Q: The target is NrdH-redoxin, from candidate phyla bacteria: MKEEKVIVYSTPVCMYCNMLKDWFDEKGVKYESIDVSQDPEKARFIAEKTGQLGVPVTQIGEGDFVLGFDQVKLTEILKLD

The starting binder is an antibody Fv: VH: QVQLVQSGAEVKKPGSSVKVSCKASGGSFRNAAYSWVRQAPGQGLEWMGWIYLFFNLINYAQKFQGRVIITADESSNTAYMELNSLKSEDTAVYYCAKQVQIPDPGTGFLPISFIDIWGQGTMVTVSS VL: DIVLTQTPLSLPVSLGDQASISCRSSQSLVNRNGNNMLHWYLQKPGQSPKLLIYKASNRASGVPDRFSGSGSGTDFTLKISRVEAEDLGVYFCSQNVSVLLITFGAGTKLELK

Co-folded model of the target and the binder:
């Protein structure tokens, strides 16, 4: 059973971020949430890794970044039913 | 209607500094990225850096690192670019420009993209 | 560093001619989402640059149908099917594959013969 680290980069007022977190809760996905609006080092990290700035962004392990609430891609990478 | 209105032309001596202002109207100031681009007479466009207040993030082109300071004042919807230790080679028109966001449909992602709206430019002349 | 090379640097035309401007990149301009992050601007004499084409082939609002962009990866072309007097000026390509860095080509001056 793999325990990949899941990090959701979000802001408090982001509707799609909250929808993504609710969806993760329904699917039983464990994750950490980071508010990037108050953390320029994390915002720069996302920009360097993805070439983009925005929320939500989901990091899975060290190499997988999913931009936006992309249920198809998140399901595929996280092996959800 | 988004507009960017810049401060007036300046004549400066070598070794001094200049600070150019760019007042934005007609949109969200905090939720946009603002670039600074310069153009020497008869020359091309040269990107200097940008600021995005929403993420408290500023990034500079390597050529200008250490000489340029980009700031913003959210209360007045104004971005600033300050260039220090001026040389005659810094004679140029300085533009501020707004980068557009185009939503990624269905995912809620709102990426920052290309420059769309340009200010009118500010001529800075550096001469003895 | 991504270098954009425009050719020609000067393009003399007669009104009504077709015009074609090339922009070649030192690296692929395809971003993480598969978009070609190459954009075209026109700077008319005495004016600020204005957006013509974004993401290689999409016309900006208010840009006439005679302008078209094409290409992918490293090679891009801007075409004007019938040059009008208002099209004269300097054309720049620009890239922002990463949001952290923007670069411009040197420009192509479209001018009357």
């Amino acid at each position: 059973m793999k325990e990949e680290k899941v990090i959701v980069y979000s802001t408090p007022v982001c509707m799609y971020c909250n929808m993504l977190k609710d969806w993760f809760d329904e699917k039983g996905v464990k994750y950490e949430s980071i508010d990037v609006s108050q953390d320029p080092e994390k915002a720069r990290f996302i920009a360097e890794k993805t070439g983009q700035l925005g929320v939500p962004v989901t990091q899975i392990g060290e190499g997988d970044f999913v931009l936006g609430f992309d249920q198809v891609k998140l399901t595929e990478i996280l092996k959800l039913d | 209607q988004v507009q960017l209105v810049q401060s007036g032309a300046e004549v400066k001596k070598p070794g001094s500094s200049v600070k150019v202002s760019c007042k934005a109207s007609g949109g969200s100031f905090r939720n946009a990225a603002y670039s600074w681009v310069r153009q020497a007479p008869g020359q091309g466009l040269e990107w200097m850096g940008w600021i995005y207040l929403f993420f408290n993030l500023i990034n500079y082109a390597q050529k200008f690192q250490g000489r340029v300071i980009i700031t913003a004042d959210e209360s007045s919807n104004t971005a600033y670019m300050e260039l220090n230790s001026l040389k005659s080679e810094d004679t140029a028109v300085y533009y501020c420009a707004k980068q557009v966001q185009i939503p990624d449909p269905g995912t809620g992602f709102l990426p920052i993209s290309f420059i769309d709206i340009w200010g009118q430019g500010t001529m800075v002349t550096v001469s003895s | 560093d991504i270098v954009l090379t425009q050719t020609p640097l000067s393009l003399p035309v007669s009104l009504g001619d077709q015009a074609s401007i090339s922009c070649r990149s030192s690296q692929s301009l395809v971003n993480r989402n598969g978009n070609n992050m190459l954009h075209w601007y026109l700077q008319k004499p005495g004016q600020s640059p204005k957006l013509l084409i974004y993401k290689a082939s999409n016309r900006a609002s208010g840009v006439p149908d005679r302008f078209s962009g094409s290409g992918s990866g490293t090679d891009f072309t801007l075409k004007i099917s019938r040059v009008e007097a208002e099209d004269l000026g300097v054309y720049f390509c620009s890239q922002n594959v990463s949001v952290l860095l923007i670069t411009f080509g040197a420009g192509t001056k479209l001018e009357l013969k």

How does it sit?

A: Heavy Trp50, Phe55, Leu57 and Ile112 surround target Leu53, while heavy Phe109 lies against target Gln52, Gly54, Val55, Leu67 and Gly68. Light Arg32 and Val99 hydrogen-bond to the target backbone.

All structures and outcomes here come from comparing predictions, not from measurements. Numbering is sequential along each chain, and residues not marked heavy or light are the target's.

Q: What do heavy p.Leu110Glu and light p.Asn33Leu do?

A: Predicted binding is stronger, and this variant becomes the parent sequence. Light Leu33 rests against Leu67, which asparagine only grazes, plausibly a better hydrophobic match. Heavy 110 skims Leu53 before and after, and neither change's contribution is isolated.

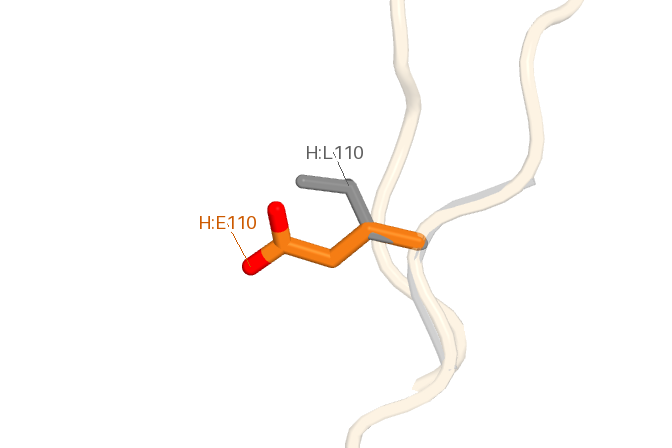
Heavy p.Leu110Glu is shown with the old side chain gray and the new orange; target residues, blue elsewhere, are too distant to appear. In every panel, a dashed line is a polar contact in that particular model; the discussion ignores those that don't recur across predictions.

Q: And heavy p.Leu57Tyr with heavy p.Phe109Met?

A: The pair comes out far behind in the prediction. It replaces a leucine touching Arg44 and a broadly packed ring, but the variant cannot be placed reliably, so its contacts are unknown.

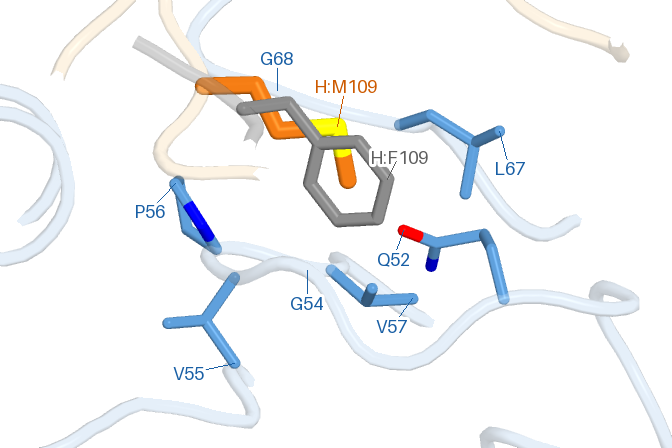
Heavy p.Phe109Met is shown with target Gln52, Val55 and Leu67.

Q: What about heavy p.Phe109Tyr, heavy p.Pro111His and light p.Ser98Asn?

A: Predicted binding is about the same, so the parent sequence stays. Tyrosine keeps the ring's contacts and adds a hydrogen bond to the Gly54 backbone, perhaps offset by lost packing at heavy Thr107. The other two positions hardly engage the target.

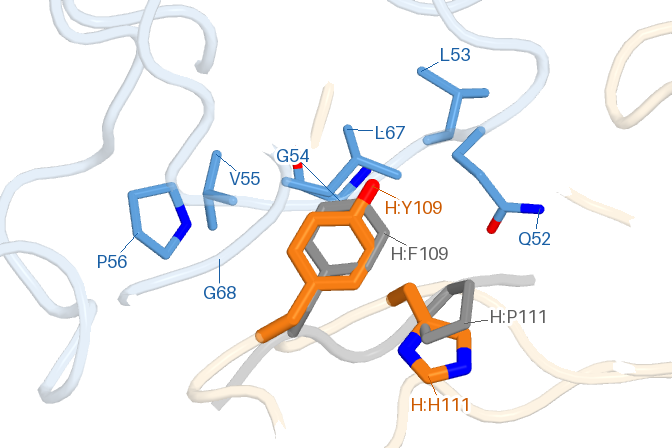
Heavy p.Phe109Tyr and p.Pro111His appear with target Gln52, Leu53 and Gly54.

Q: How do heavy p.Phe55Ile, p.Gly106Ser and p.Pro111Ile fare?

A: Predicted binding is much weaker. Heavy Ile55 retains Val36 and Leu53 but loses Ala43 and Gly54, suggesting it cannot fill the ring's space. The other changes are peripheral, though light Val99 also loses its backbone bond to Gly51.

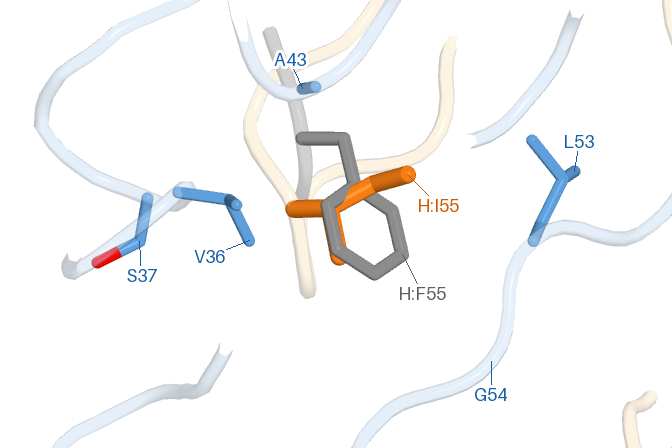
Heavy p.Phe55Ile is shown with target Val36, Ala43 and Leu53.

Q: What happens with heavy p.Phe55Glu and p.Leu57Tyr?

A: They fall far behind in the prediction. Heavy Glu55 bonds to the Gly54 backbone but gives up Ala43 and Leu53, and a charge probably suits this greasy patch poorly. Heavy Tyr57 reaches both residues and bonds to Arg44, while heavy Ile58 loses its own Arg44 bond.

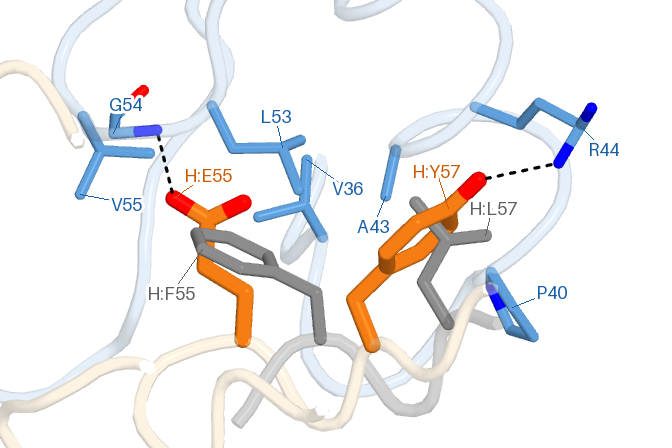
Heavy p.Phe55Glu and p.Leu57Tyr appear with target Val36, Arg44 and Gly54.

Q: And heavy p.Gln101Tyr, p.Pro111His and p.Ile112Leu?

A: This variant comes out ahead in the prediction and becomes the parent sequence. Heavy Leu112 still packs against Leu53 and now pairs with its backbone, while heavy Gly108 gains a backbone bond to Phe69. The new tyrosine and histidine touch only lightly, so the loop as a whole may sit better.

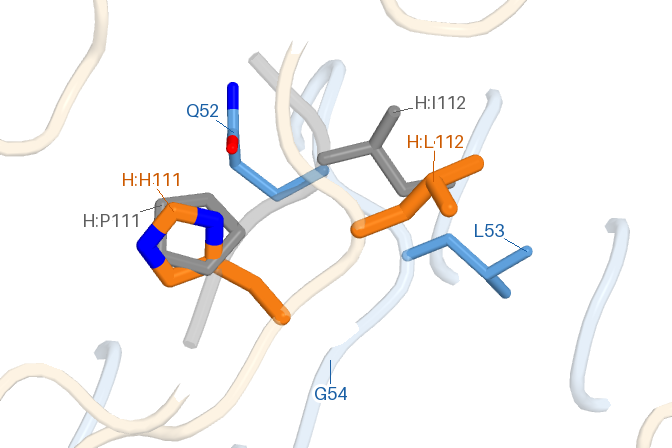
Heavy p.Pro111His and p.Ile112Leu are shown with target Gln52, Leu53 and Gly54.

Q: What of heavy p.Tyr52Phe, heavy p.His111Gly and light p.Asn96Asp?

A: Predicted binding is stronger, and all three are carried forward. The contacts don't explain it: either ring at heavy 52 meets Leu53, heavy 111 stays marginal, and light 96 makes no lasting contact. Glycine might let the loop bend more easily.

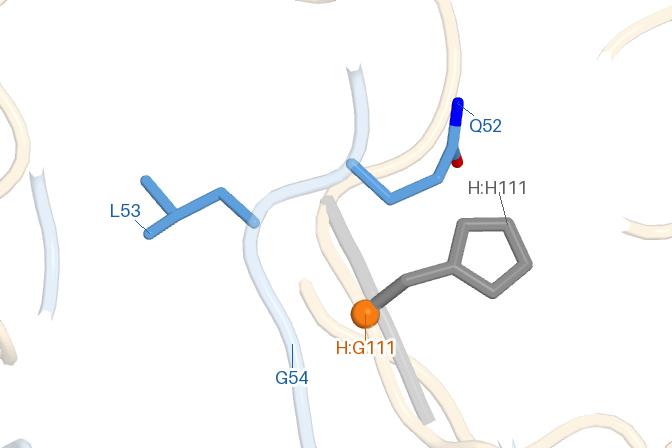
Heavy p.His111Gly appears with target Gln52, Leu53 and Gly54.

Q: How about heavy p.Phe55Val, p.Tyr101Phe and p.Leu112Phe?

A: Together they weaken predicted binding. The smaller heavy Val55 loses Ser37 and Leu53, and heavy 101, without its hydroxyl, leaves Gly54. Heavy Phe112 preserves leucine's contacts, so the lost packing is the likelier cause.

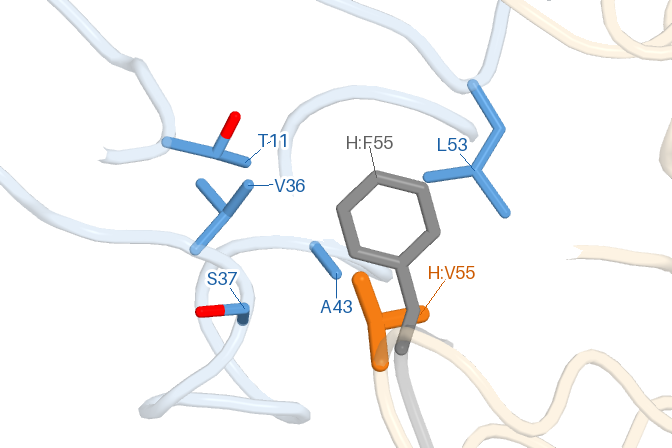
Heavy p.Phe55Val is shown with target Val36, Ser37, Ala43 and Leu53.

Q: What follows from heavy p.Gly108Met, heavy p.Phe109Asn and light p.Leu100His?

A: Predicted binding is far weaker. Methionine gains packing against Tyr16, Met19 and Phe69, and histidine bonds to the Ala47 backbone. But small, polar heavy Asn109 only brushes the target, and losing the ring probably outweighs those gains.

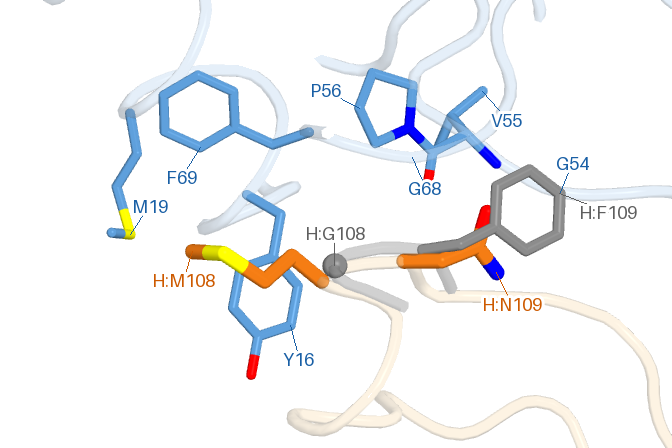
Heavy p.Phe109Asn and p.Gly108Met appear with target Tyr16, Val55 and Phe69.

Q: And heavy p.Phe54Met, p.Gly108Asp and p.Leu112Phe?

A: The prediction puts them far behind. Methionine loosens the Thr11 contact, aspartate meets Tyr16 but loses the backbone bond to Phe69, and heavy Phe112 loses its bond to Leu53. The loop's backbone may no longer line up with the target's.

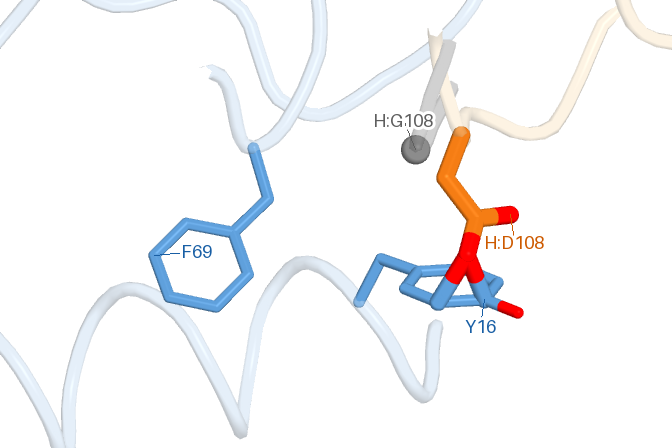
Heavy p.Gly108Asp is shown with target Tyr16 and Phe69.

Q: What about heavy p.Ile58Val, heavy p.Ser113Glu and light p.Arg32Met?

A: They come out about level in the prediction and are not kept. Light Met32 trades a bond to the Lys49 backbone for packing against Phe65, possibly an even exchange. Heavy 58 still holds Arg44 through its backbone, and heavy 113 has no settled contact.

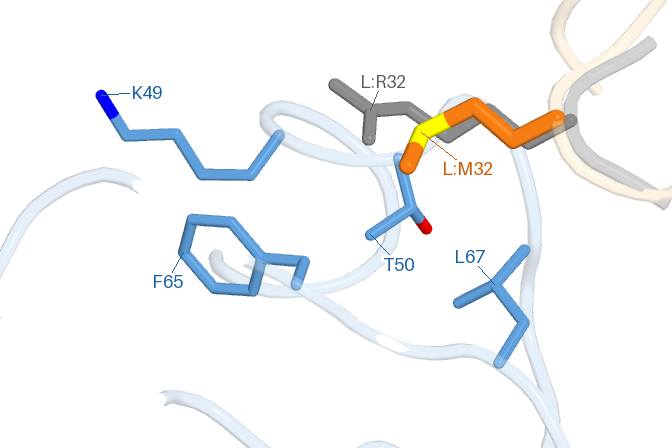
Light p.Arg32Met appears with target Lys49, Thr50, Phe65 and Leu67.

Q: How do heavy p.Thr107Lys, heavy p.Phe109Leu and light p.Asn31Leu compare?

A: Predicted binding is much weaker. Heavy Leu109 keeps Leu67 and Gly68 but loses Gln52, Gly54 and Val55, and heavy Leu112 lets go of Leu53. With the other changes at the fringe, this suggests hydrophobicity alone cannot replace the ring.

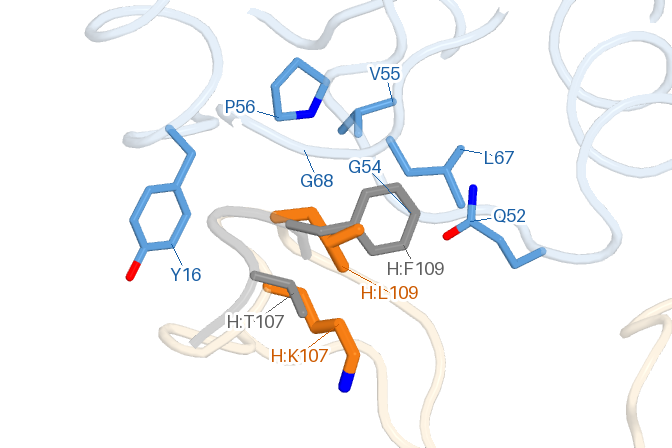
Heavy p.Phe109Leu and p.Thr107Lys are shown with target Val55, Leu67 and Gly68.

Q: And heavy p.Phe109Trp with light p.Asn31Asp?

A: That variant comes out behind in the prediction. Tryptophan adds Leu53, Pro56 and Val57 to the ring's contacts, while light 31 still grazes Gln52. The contacts don't explain the loss; bulk or the new charge could be responsible.

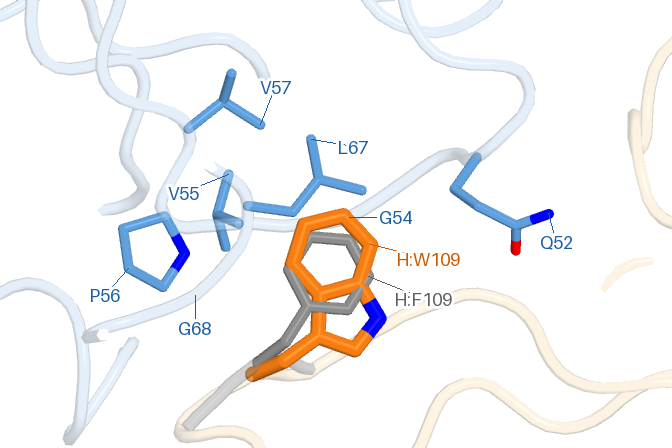
Heavy p.Phe109Trp appears with target Val55, Pro56, Val57 and Leu67.

Q: What about reverting with heavy p.Phe52Tyr, heavy p.Leu112Ile and light p.Leu33Asn?

A: Predicted binding is far weaker. Both heavy positions keep their Leu53 contacts, whereas light Asn33 loses its packing against Gln52 and Leu67. That points toward leucine at light 33 without isolating it, and heavy Glu110 and light Val97 also lose contacts.

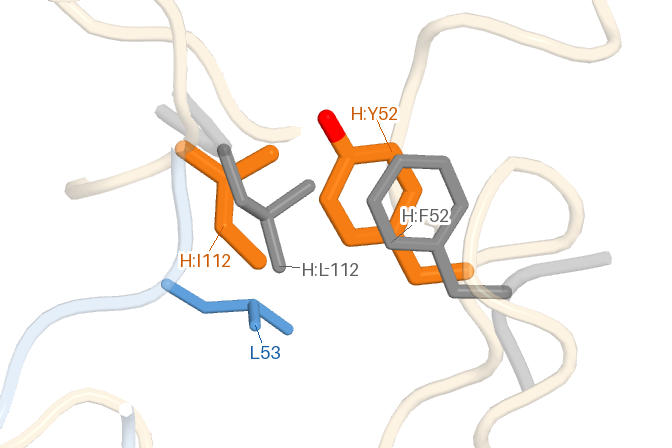
Heavy p.Leu112Ile and p.Phe52Tyr are shown with target Leu53.

Q: What do heavy p.Phe55Arg and p.Phe109Gly give?

A: They land far behind in the prediction. No dependable placement emerges, plausibly because two well-packed rings give way to a charge and a residue with no side chain.

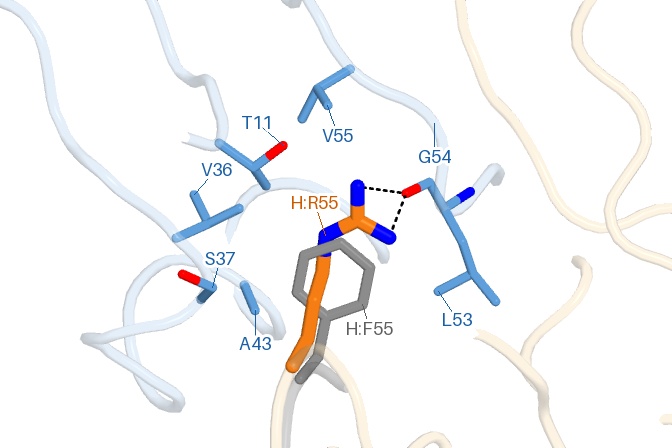
Heavy p.Phe55Arg appears with target Val36, Ala43 and Leu53.

Q: And heavy p.Gly108Trp, heavy p.Phe109Trp and light p.Val99Thr?

A: Predicted binding is much weaker. Heavy Trp108 gains Tyr16, Met19 and Phe69 packing, but heavy Trp109 loses Leu67; adjacent bulky rings may crowd the loop. Light Thr99 keeps the Gly51 backbone bond and adds Leu53.

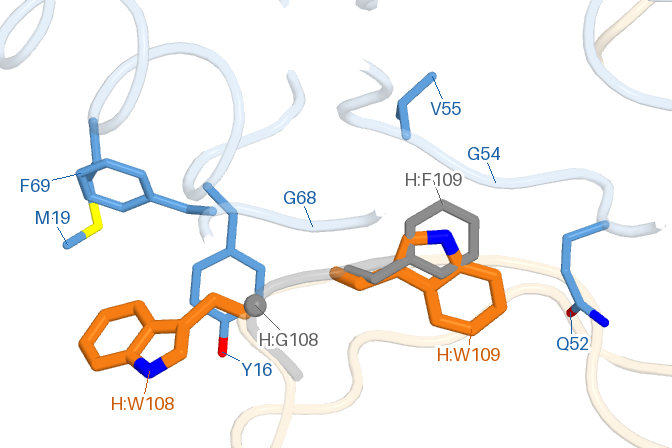
Heavy p.Phe109Trp and p.Gly108Trp are shown with target Tyr16, Val55 and Phe69.

Q: How about light p.Arg32Ile and p.Val99Gly?

A: The pair comes out behind in the prediction. Isoleucine swaps the Lys49 bond for Phe65 packing, as methionine does in a level variant. Suspicion therefore falls on light Gly99, which loses the Gly51 bond and Gln52 packing.

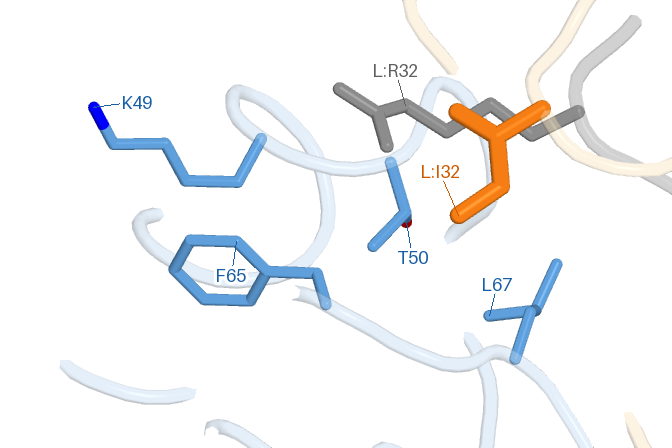
Light p.Arg32Ile appears with target Lys49, Thr50, Phe65 and Leu67.

Q: What happens with heavy p.Asn59His and p.Asp104Thr?

A: Predicted binding is essentially unchanged, and the parent sequence stays. Histidine gains a hydrogen bond to Arg44, threonine drops a faint Tyr16 contact, and light Val99 loses Gln52 packing, so the effects may cancel.

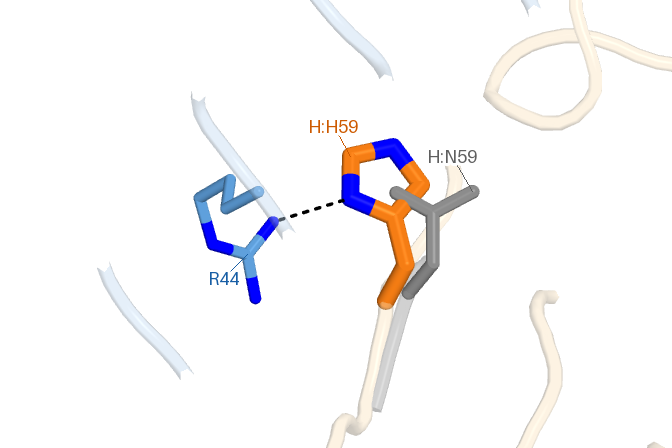
Heavy p.Asn59His is shown with target Arg44.

Q: Which design is best overall?

A: The current parent sequence, whose predicted binding is far stronger than the start's: VH: QVQLVQSGAEVKKPGSSVKVSCKASGGSFRNAAYSWVRQAPGQGLEWMGWIFLFFNLINYAQKFQGRVIITADESSNTAYMELNSLKSEDTAVYYCAKQVYIPDPGTGFEGLSFIDIWGQGTMVTVSS VL: DIVLTQTPLSLPVSLGDQASISCRSSQSLVNRLGNNMLHWYLQKPGQSPKLLIYKASNRASGVPDRFSGSGSGTDFTLKISRVEAEDLGVYFCSQDVSVLLITFGAGTKLELK

It carries heavy p.Tyr52Phe, p.Gln101Tyr, p.Leu110Glu, p.Pro111Gly and p.Ile112Leu, plus light p.Asn33Leu and p.Asn96Asp. In its confidently modelled interface, heavy Glu110 lies against Cys14 and Val55 and pairs with the Val55 backbone.

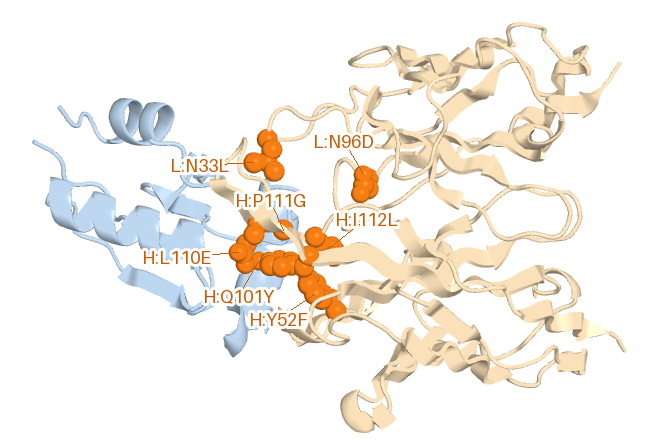
The final complex shows the target pale blue, the binder pale orange, and side chains that differ from the start as orange spheres.

Q: What does this target want from a binder?

A: The predictions favor hydrophobic side chains around Leu53, supplied by heavy Trp50, Phe52, Phe55, Leu57 and Leu112, with phenylalanine or tyrosine at heavy 109 and leucine at light 33 beside Leu67. They also favor backbone pairing, from heavy Gly108, Glu110 and Leu112 to target Phe69, Val55 and Leu53, and from light Val99 to target Gly51.

They disfavor smaller or charged residues at heavy 55, nonaromatic residues or tryptophan at heavy 109, and replacing heavy Gly108. Because the changes come in groups, these preferences are inferences, and extra contacts alone do not ensure stronger predicted binding.